The site on this flavodoxin, from the PVC group of bacteria, posed a mixed chemical problem. It consisted mostly of loops in which aromatic rings lay among aspartates and glycines, so a binder had to cover greasy surfaces while accommodating the charged and polar groups beside them. All structures and outcomes here were computed rather than measured, with each effect drawn from a comparison of predicted interfaces.

Target sequence: MEKVHVVYGSTTGTTETIALRLANDFGTRAINIAGADVSAFDAEVLLLGSSTWGCGDLQDDWYGGLDLLGNLDLSGKKVAVFGCGDSVGFPDTFCDALAILADKAVERGAELIGRLPASAFPGVSSRCLQDGRLIGLALDELNEPGETDGRIATFEESVRKDAAL

Starting nanobody (VHH): QVQLVESGGGLVQAGGSLRLSCGASGTTLPIYGAGWYRQASGKQRELVASIASYGYTKYADSVKGRFTISRDNAKNTVYLQMNSLKPEDTAVYYCKAAFRLGDVQFPYWGQGTQVTVSS

Folding the sequences together gives this model.
Amino acid sequence: MEKVHVVYGSTTGTTETIALRLANDFGTRAINIAGADVSAFDAEVLLLGSSTWGCGDLQDDWYGGLDLLGNLDLSGKKVAVFGCGDSVGFPDTFCDALAILADKAVERGAELIGRLPASAFPGVSSRCLQDGRLIGLALDELNEPGETDGRIATFEESVRKDAAL
Amino acid sequence: QVQLVESGGGLVQAGGSLRLSCGASGTTLPIYGAGWYRQASGKQRELVASIASYGYTKYADSVKGRFTISRDNAKNTVYLQMNSLKPEDTAVYYCKAAFRLGDVQFPYWGQGTQVTVSS
């Protein structure tokens, strides 16, 4: 069983770019959920990434991925979530995909890790904010691309601490 | 320009049913994802139901089992079937739809349709 897998769904490549960067930083590879099987989730630590589309929806390929996760027992695994959204155009559903992935993983027994302070997005009232904190790495490449490097660094530090990496 | 037009609202007795429709005009782009929101007088607008481009649906807890969101891609239209209506469902109901062009999506809101549920 590998230590870390990065598993992502991406339509236009933005979330893919983030996934490749995370995979490089954790010394692993990024696995596209499109066409994946359950072996994509065969790691102790899972970084699950999806862009948010529509009215708070997962990237399309992830709906098959939810079916795969629904048949797994994730007990003993640690899961962190990441993804891109538009905090200005869609503040009510910004990065809701992260919540969908996190909820499924926790339902299947995983521990959610990699949470961040919520102050980065004061106008957002979406599901990516829980108990005053972001549930994972929420990025806005459209409106705030200059913040991405710092946000990734903080997320990686949180994940490494929470997973003893 | 793109317009979302809601229809099907009105006055109904408690326990009754209504079906809301939301059609897109002024575009050739299909609705990518859509949702129904409602705003009661003096309250914040809240998400009632949403449907993804792939067909996945989500519901507010207050309406689960009573409301059903659906879509007809051939008509570029989204529906909200509202059953077992209660006075607390009284609100202006808004359609929101996202359209996609390449790697950019943009939202449009309808103007709203009143639903009034009398006891």

Numbering is sequential along each chain and follows no antibody scheme. Every swap was made in the binder's parent sequence, meaning the best design up to that point, and was judged against it.

## Y32->F and G33->T

In CDR1, Y32 rested against target W53, while G33 only grazed target G54 and C55. With Y32->F and G33->T, predicted binding weakened sharply. The variant had no reliable docked position, so neither the missing hydroxyl nor the added bulk could be singled out.

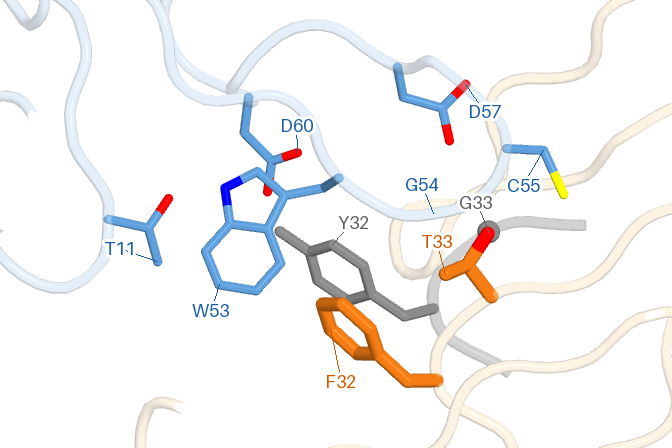
Y32->F and G33->T near target W53, G54 and C55, with old side chains in gray, new ones in orange and target residues in blue. Throughout, dashed lines are the polar contacts of just the one model drawn; the text follows the consensus of the predictions, so the two can differ.

## G33->N

This swap changed only G33, at the edge of target G54 and C55. Our model suggested that G33->N greatly hindered recognition of the target. Again no dependable complex emerged. Both replacements of this glycine had ended that way, perhaps because a side chain had no room there or the loop needed glycine's flexibility.

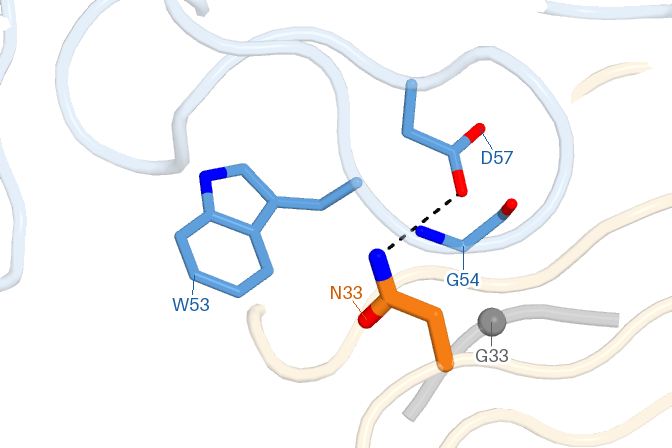
G33->N with target W53, G54 and D57.

## S50->K and D103->S

S50 in CDR2 made only slight contact with target C55 and D57, and D103 in CDR3 lay against target T12. The predicted call on S50->K with D103->S was better, and both swaps entered the parent sequence.

K50 lay along target C55, hydrogen-bonded to the backbone of C55 and G56, and formed a salt bridge with D57. S103 kept the contact with T12. The gain came despite the loss of binder Y37's hydrogen bond to target D92, binder K58's to G56 and binder K96's contact with F90. Lysine's reach and charge offered a likely explanation, although removing an aspartate near an acidic target may also have helped.

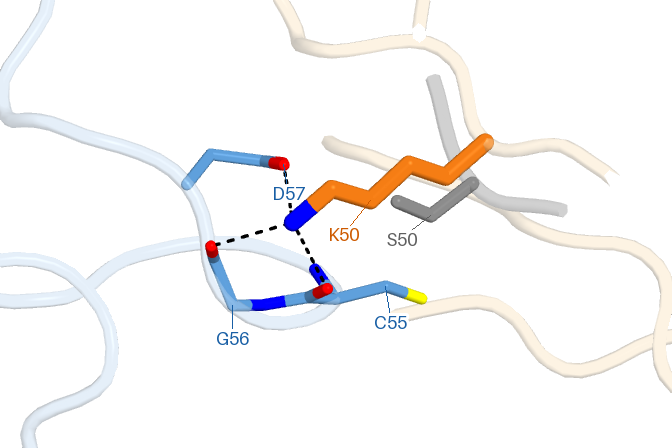
S50->K with target C55, G56 and D57.

## Y32->H and Y56->L

Y32 leaned on target W53, and Y56 in CDR2 on target Y63. The predicted effect of Y32->H with Y56->L on binding was strongly negative. The binder could not be placed with confidence. Two aromatic contacts had been altered at once, and their shares of the loss were unknown.

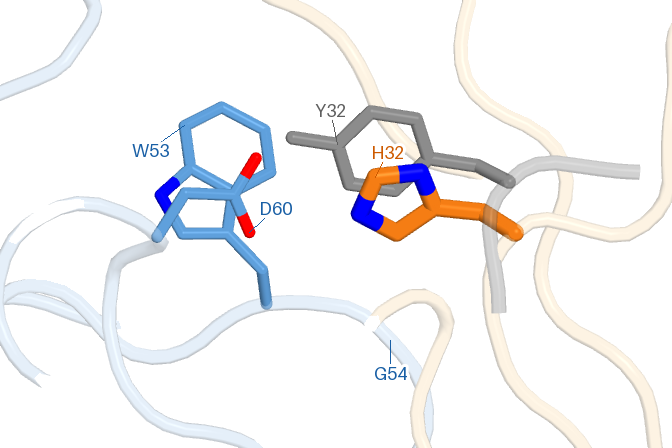
Y32->H with target W53, G54 and D60.

## Y32->M and P107->L

Y32 touched target W53, while P107 in CDR3 sat against target F90. In the Y32->M, P107->L variant, predicted recognition was far poorer than in the parent sequence. No trustworthy pose remained to inspect. Both new side chains were hydrophobic but flexible, so ring shape may have mattered at one or both positions.

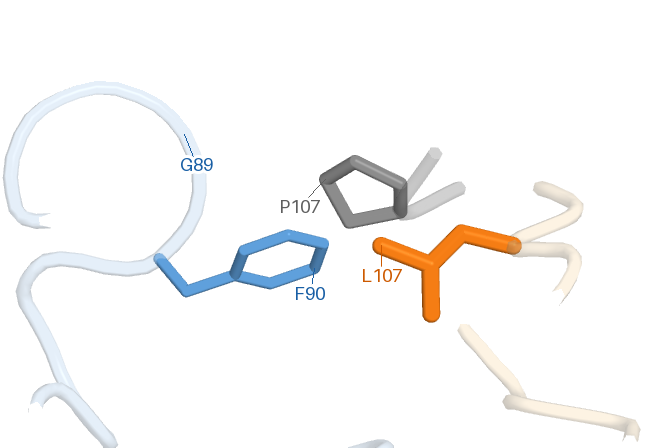
P107->L with target G89 and F90.

## Y32->S and R100->K

Y32 and the CDR3 residue R100 both lay against target W53. With Y32->S and R100->K, modelled binding became much weaker, and the docking was too uncertain to show contacts. Lysine kept the charge but lacked arginine's flat guanidinium group, and serine had no ring, so the pair may have left the tryptophan poorly covered.

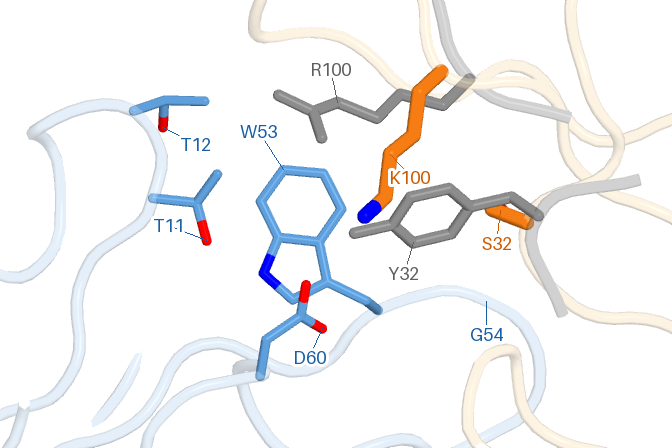
R100->K and Y32->S with target T12, W53 and G54.

## Y56->D

Here the only change was to Y56, the neighbor of target Y63. Our model suggested that Y56->D hindered recognition. D56 still reached Y63, but a small charged group was probably a poorer partner for that ring, and it added negative charge near an acidic surface.

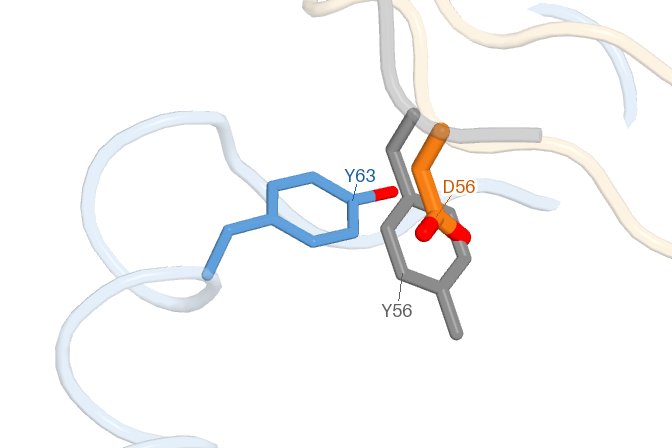
Y56->D with target Y63.

## Y54->W and S103->M

Y54 in CDR2 rested on target D60, and S103 on target T12. For Y54->W with S103->M, the computed call was far worse.

W54 hydrogen-bonded to D60 and touched both D60 and target Y63, while M103 stayed against T12. Binder Y32 also gained a hydrogen bond to D60, but binder Y56 lost its contact with Y63. The tryptophan may have displaced Y56, though the methionine could not be ruled out. New contacts had not made a better predicted interface.

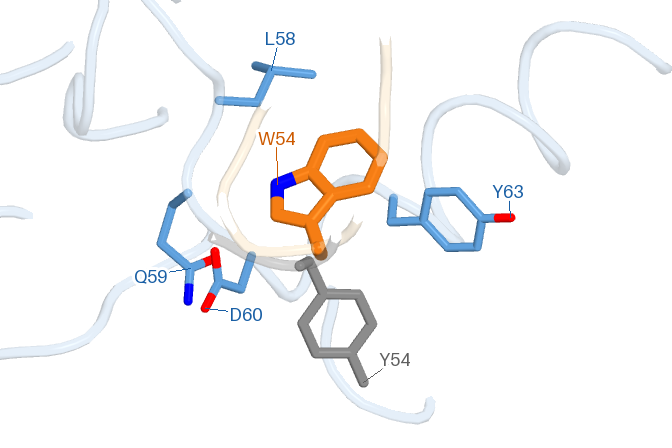
Y54->W with target Q59, D60 and Y63.

## S53->N

S53 in CDR2 formed a hydrogen bond with target D60. The effect of S53->N on predicted binding was positive, and the swap was carried forward. N53 bonded to the same aspartate, so the contacts alone did not explain the gain. The longer amide may have met the carboxylate at a better distance or angle.

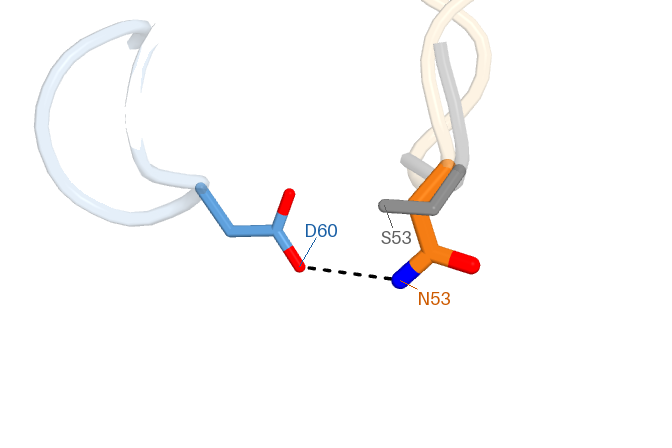
S53->N with target D60.

## Q105->M

Q105 in CDR3 hydrogen-bonded to the backbone of target T52 and G54 while touching target W53 and F90. In the Q105->M variant, modelled recognition was poorer than in the parent sequence. M105 fitted against W53, G54 and F90 but made neither hydrogen bond. Since the two side chains were similar in size, the loss probably reflected the missing amide.

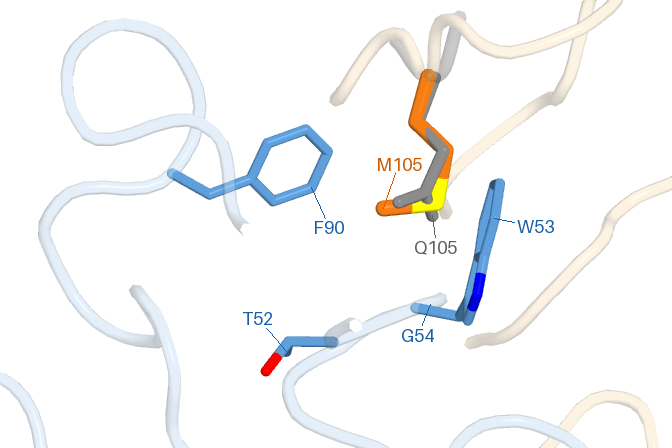
Q105->M with target T52, W53, G54 and F90.

## A34->L

A34 in CDR1 just brushed target C55. With A34->L, predicted binding weakened. Leucine made no more contact with C55 than alanine had, leaving the result unexplained at the interface. Its bulk may have disturbed the binder's own packing.

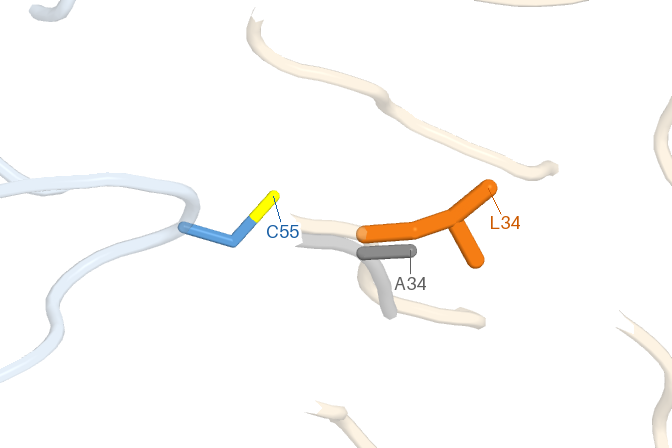
A34->L with target C55.

## G102->P

G102 in CDR3 had only marginal contact with target T12. Our model suggested that G102->P severely hindered recognition. P102 remained just as peripheral, but binder A98 lost its contact with target F90 and binder S103 lost T12. Proline restricts the backbone, so it probably reshaped the loop and moved these residues away.

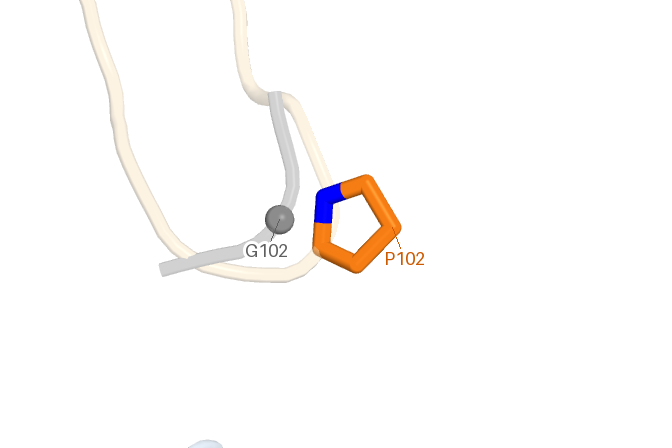
G102->P, with no target residue close enough to be drawn.

## Y32->I and Y56->L

Y32 sat against target W53 and Y56 against target Y63. The predicted call on Y32->I with Y56->L was worse. I32 and L56 each kept the old partner, although binder A52 lost a contact it had made with Y63. Aliphatic side chains could evidently reach both rings, but at least one may have fitted less well than tyrosine.

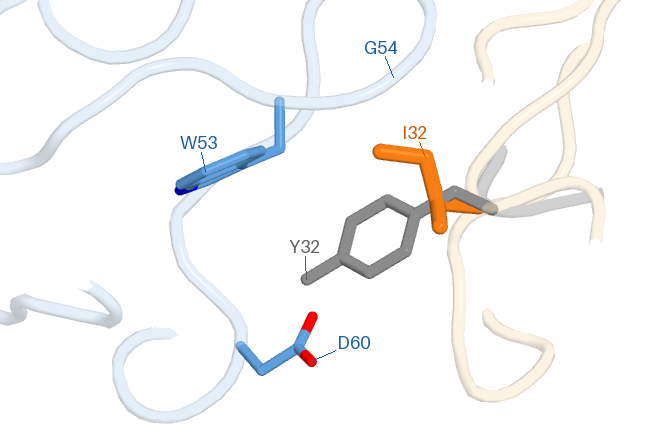
Y32->I with target W53, G54 and D60.

## Y54->K and L101->E

Y54 lay on target D60, while L101 in CDR3 had no consistent contact with the target. The computed effect of Y54->K with L101->E on binding was positive, and both swaps joined the parent sequence.

K54 lay against D60 without forming a salt bridge, and E101 likewise made no stable contact. A slender, positive side chain may have suited this acidic spot better than a ring, which would also fit the earlier tryptophan result. Neither swap was tested alone, so the credit stayed with the pair.

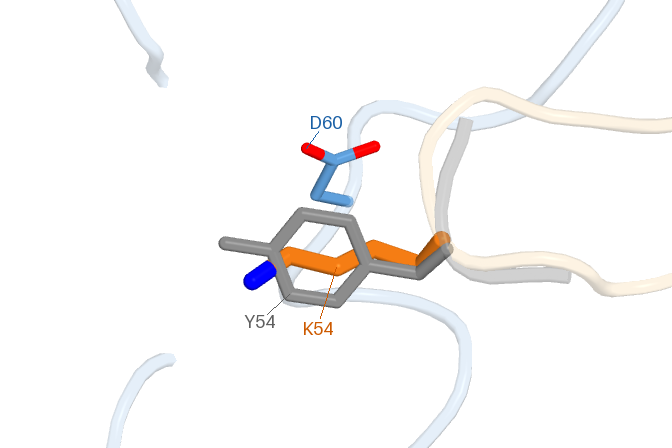
Y54->K with target D60.

## A34->G and P107->F

A34 was in faint contact with target C55, and P107 rested on target F90. In the A34->G, P107->F variant, predicted recognition was much poorer than in the parent sequence. G34 still skimmed C55 and F107 still met F90, but binder A98 lost its contact with F90. As with leucine earlier, replacing the compact proline may have upset the loop's fit, though glycine could also have loosened CDR1.

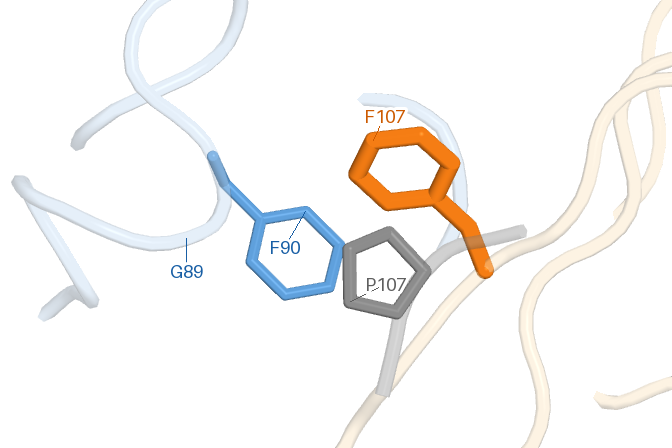
P107->F with target G89 and F90.

## Y32->G and A98->V

Y32 touched target W53, and A98 in CDR3 nestled against target G54 and F90. With Y32->G and A98->V, modelled binding weakened. G32 made no lasting contact, V98 kept both of alanine's partners, and binder R100 gained a salt bridge with target D60. That bridge apparently did not make up for the lost contact with W53, any crowding by valine, or both.

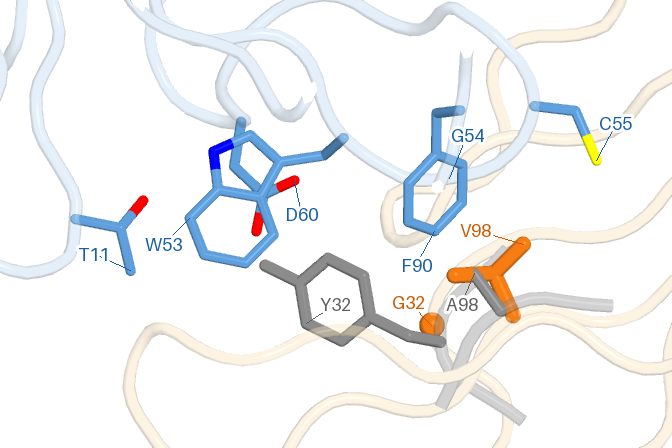
A98->V and Y32->G with target W53, G54, D60 and F90.

## The best design

The best design carried S50->K, S53->N, Y54->K, L101->E and D103->S. It was predicted to bind far better than the starting nanobody, and its interface was modelled with confidence.

Final sequence: QVQLVESGGGLVQAGGSLRLSCGASGTTLPIYGAGWYRQASGKQRELVAKIANKGYTKYADSVKGRFTISRDNAKNTVYLQMNSLKPEDTAVYYCKAAFREGSVQFPYWGQGTQVTVSS

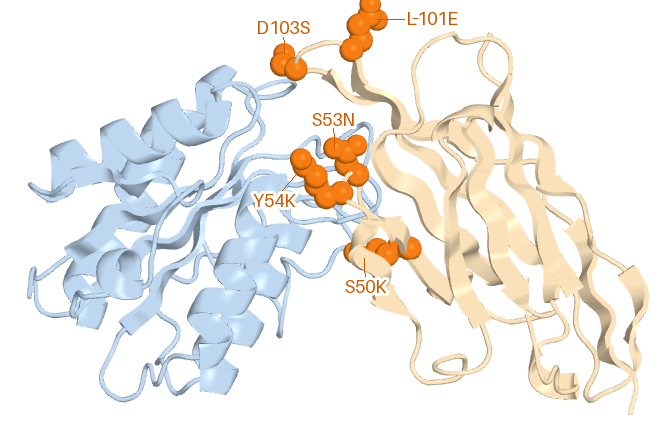
The whole final complex, with the target in pale blue, the binder in pale orange and the side chains that differ from the start as orange spheres.

## What this target wanted from a binder

The predictions favored positive charges and hydrogen-bond donors facing the target's aspartates. Binder K50 paired with D57 and the adjoining backbone, N53 and K54 met D60, and K96 formed a salt bridge with D92. Of the adopted swaps, only S53->N was tested alone. Binder Q105 appeared to need its amide to engage the backbone of target T52 and G54.

For the target's aromatic rings, the predictions favored the existing partners: binder Y32 and R100 at W53, Y56 at Y63, and the compact A98 and P107 at F90. Every variant that replaced Y32 fared worse, although each also carried a second swap.

The changes to avoid, by these predictions, were a side chain at binder position 33, bulk at 34, aspartate at 56 and proline at 102, along with tryptophan at 54 combined with methionine at 103. G33, A34 and G102 hardly touched the target yet were costly to replace, probably because they kept the contacting residues in position.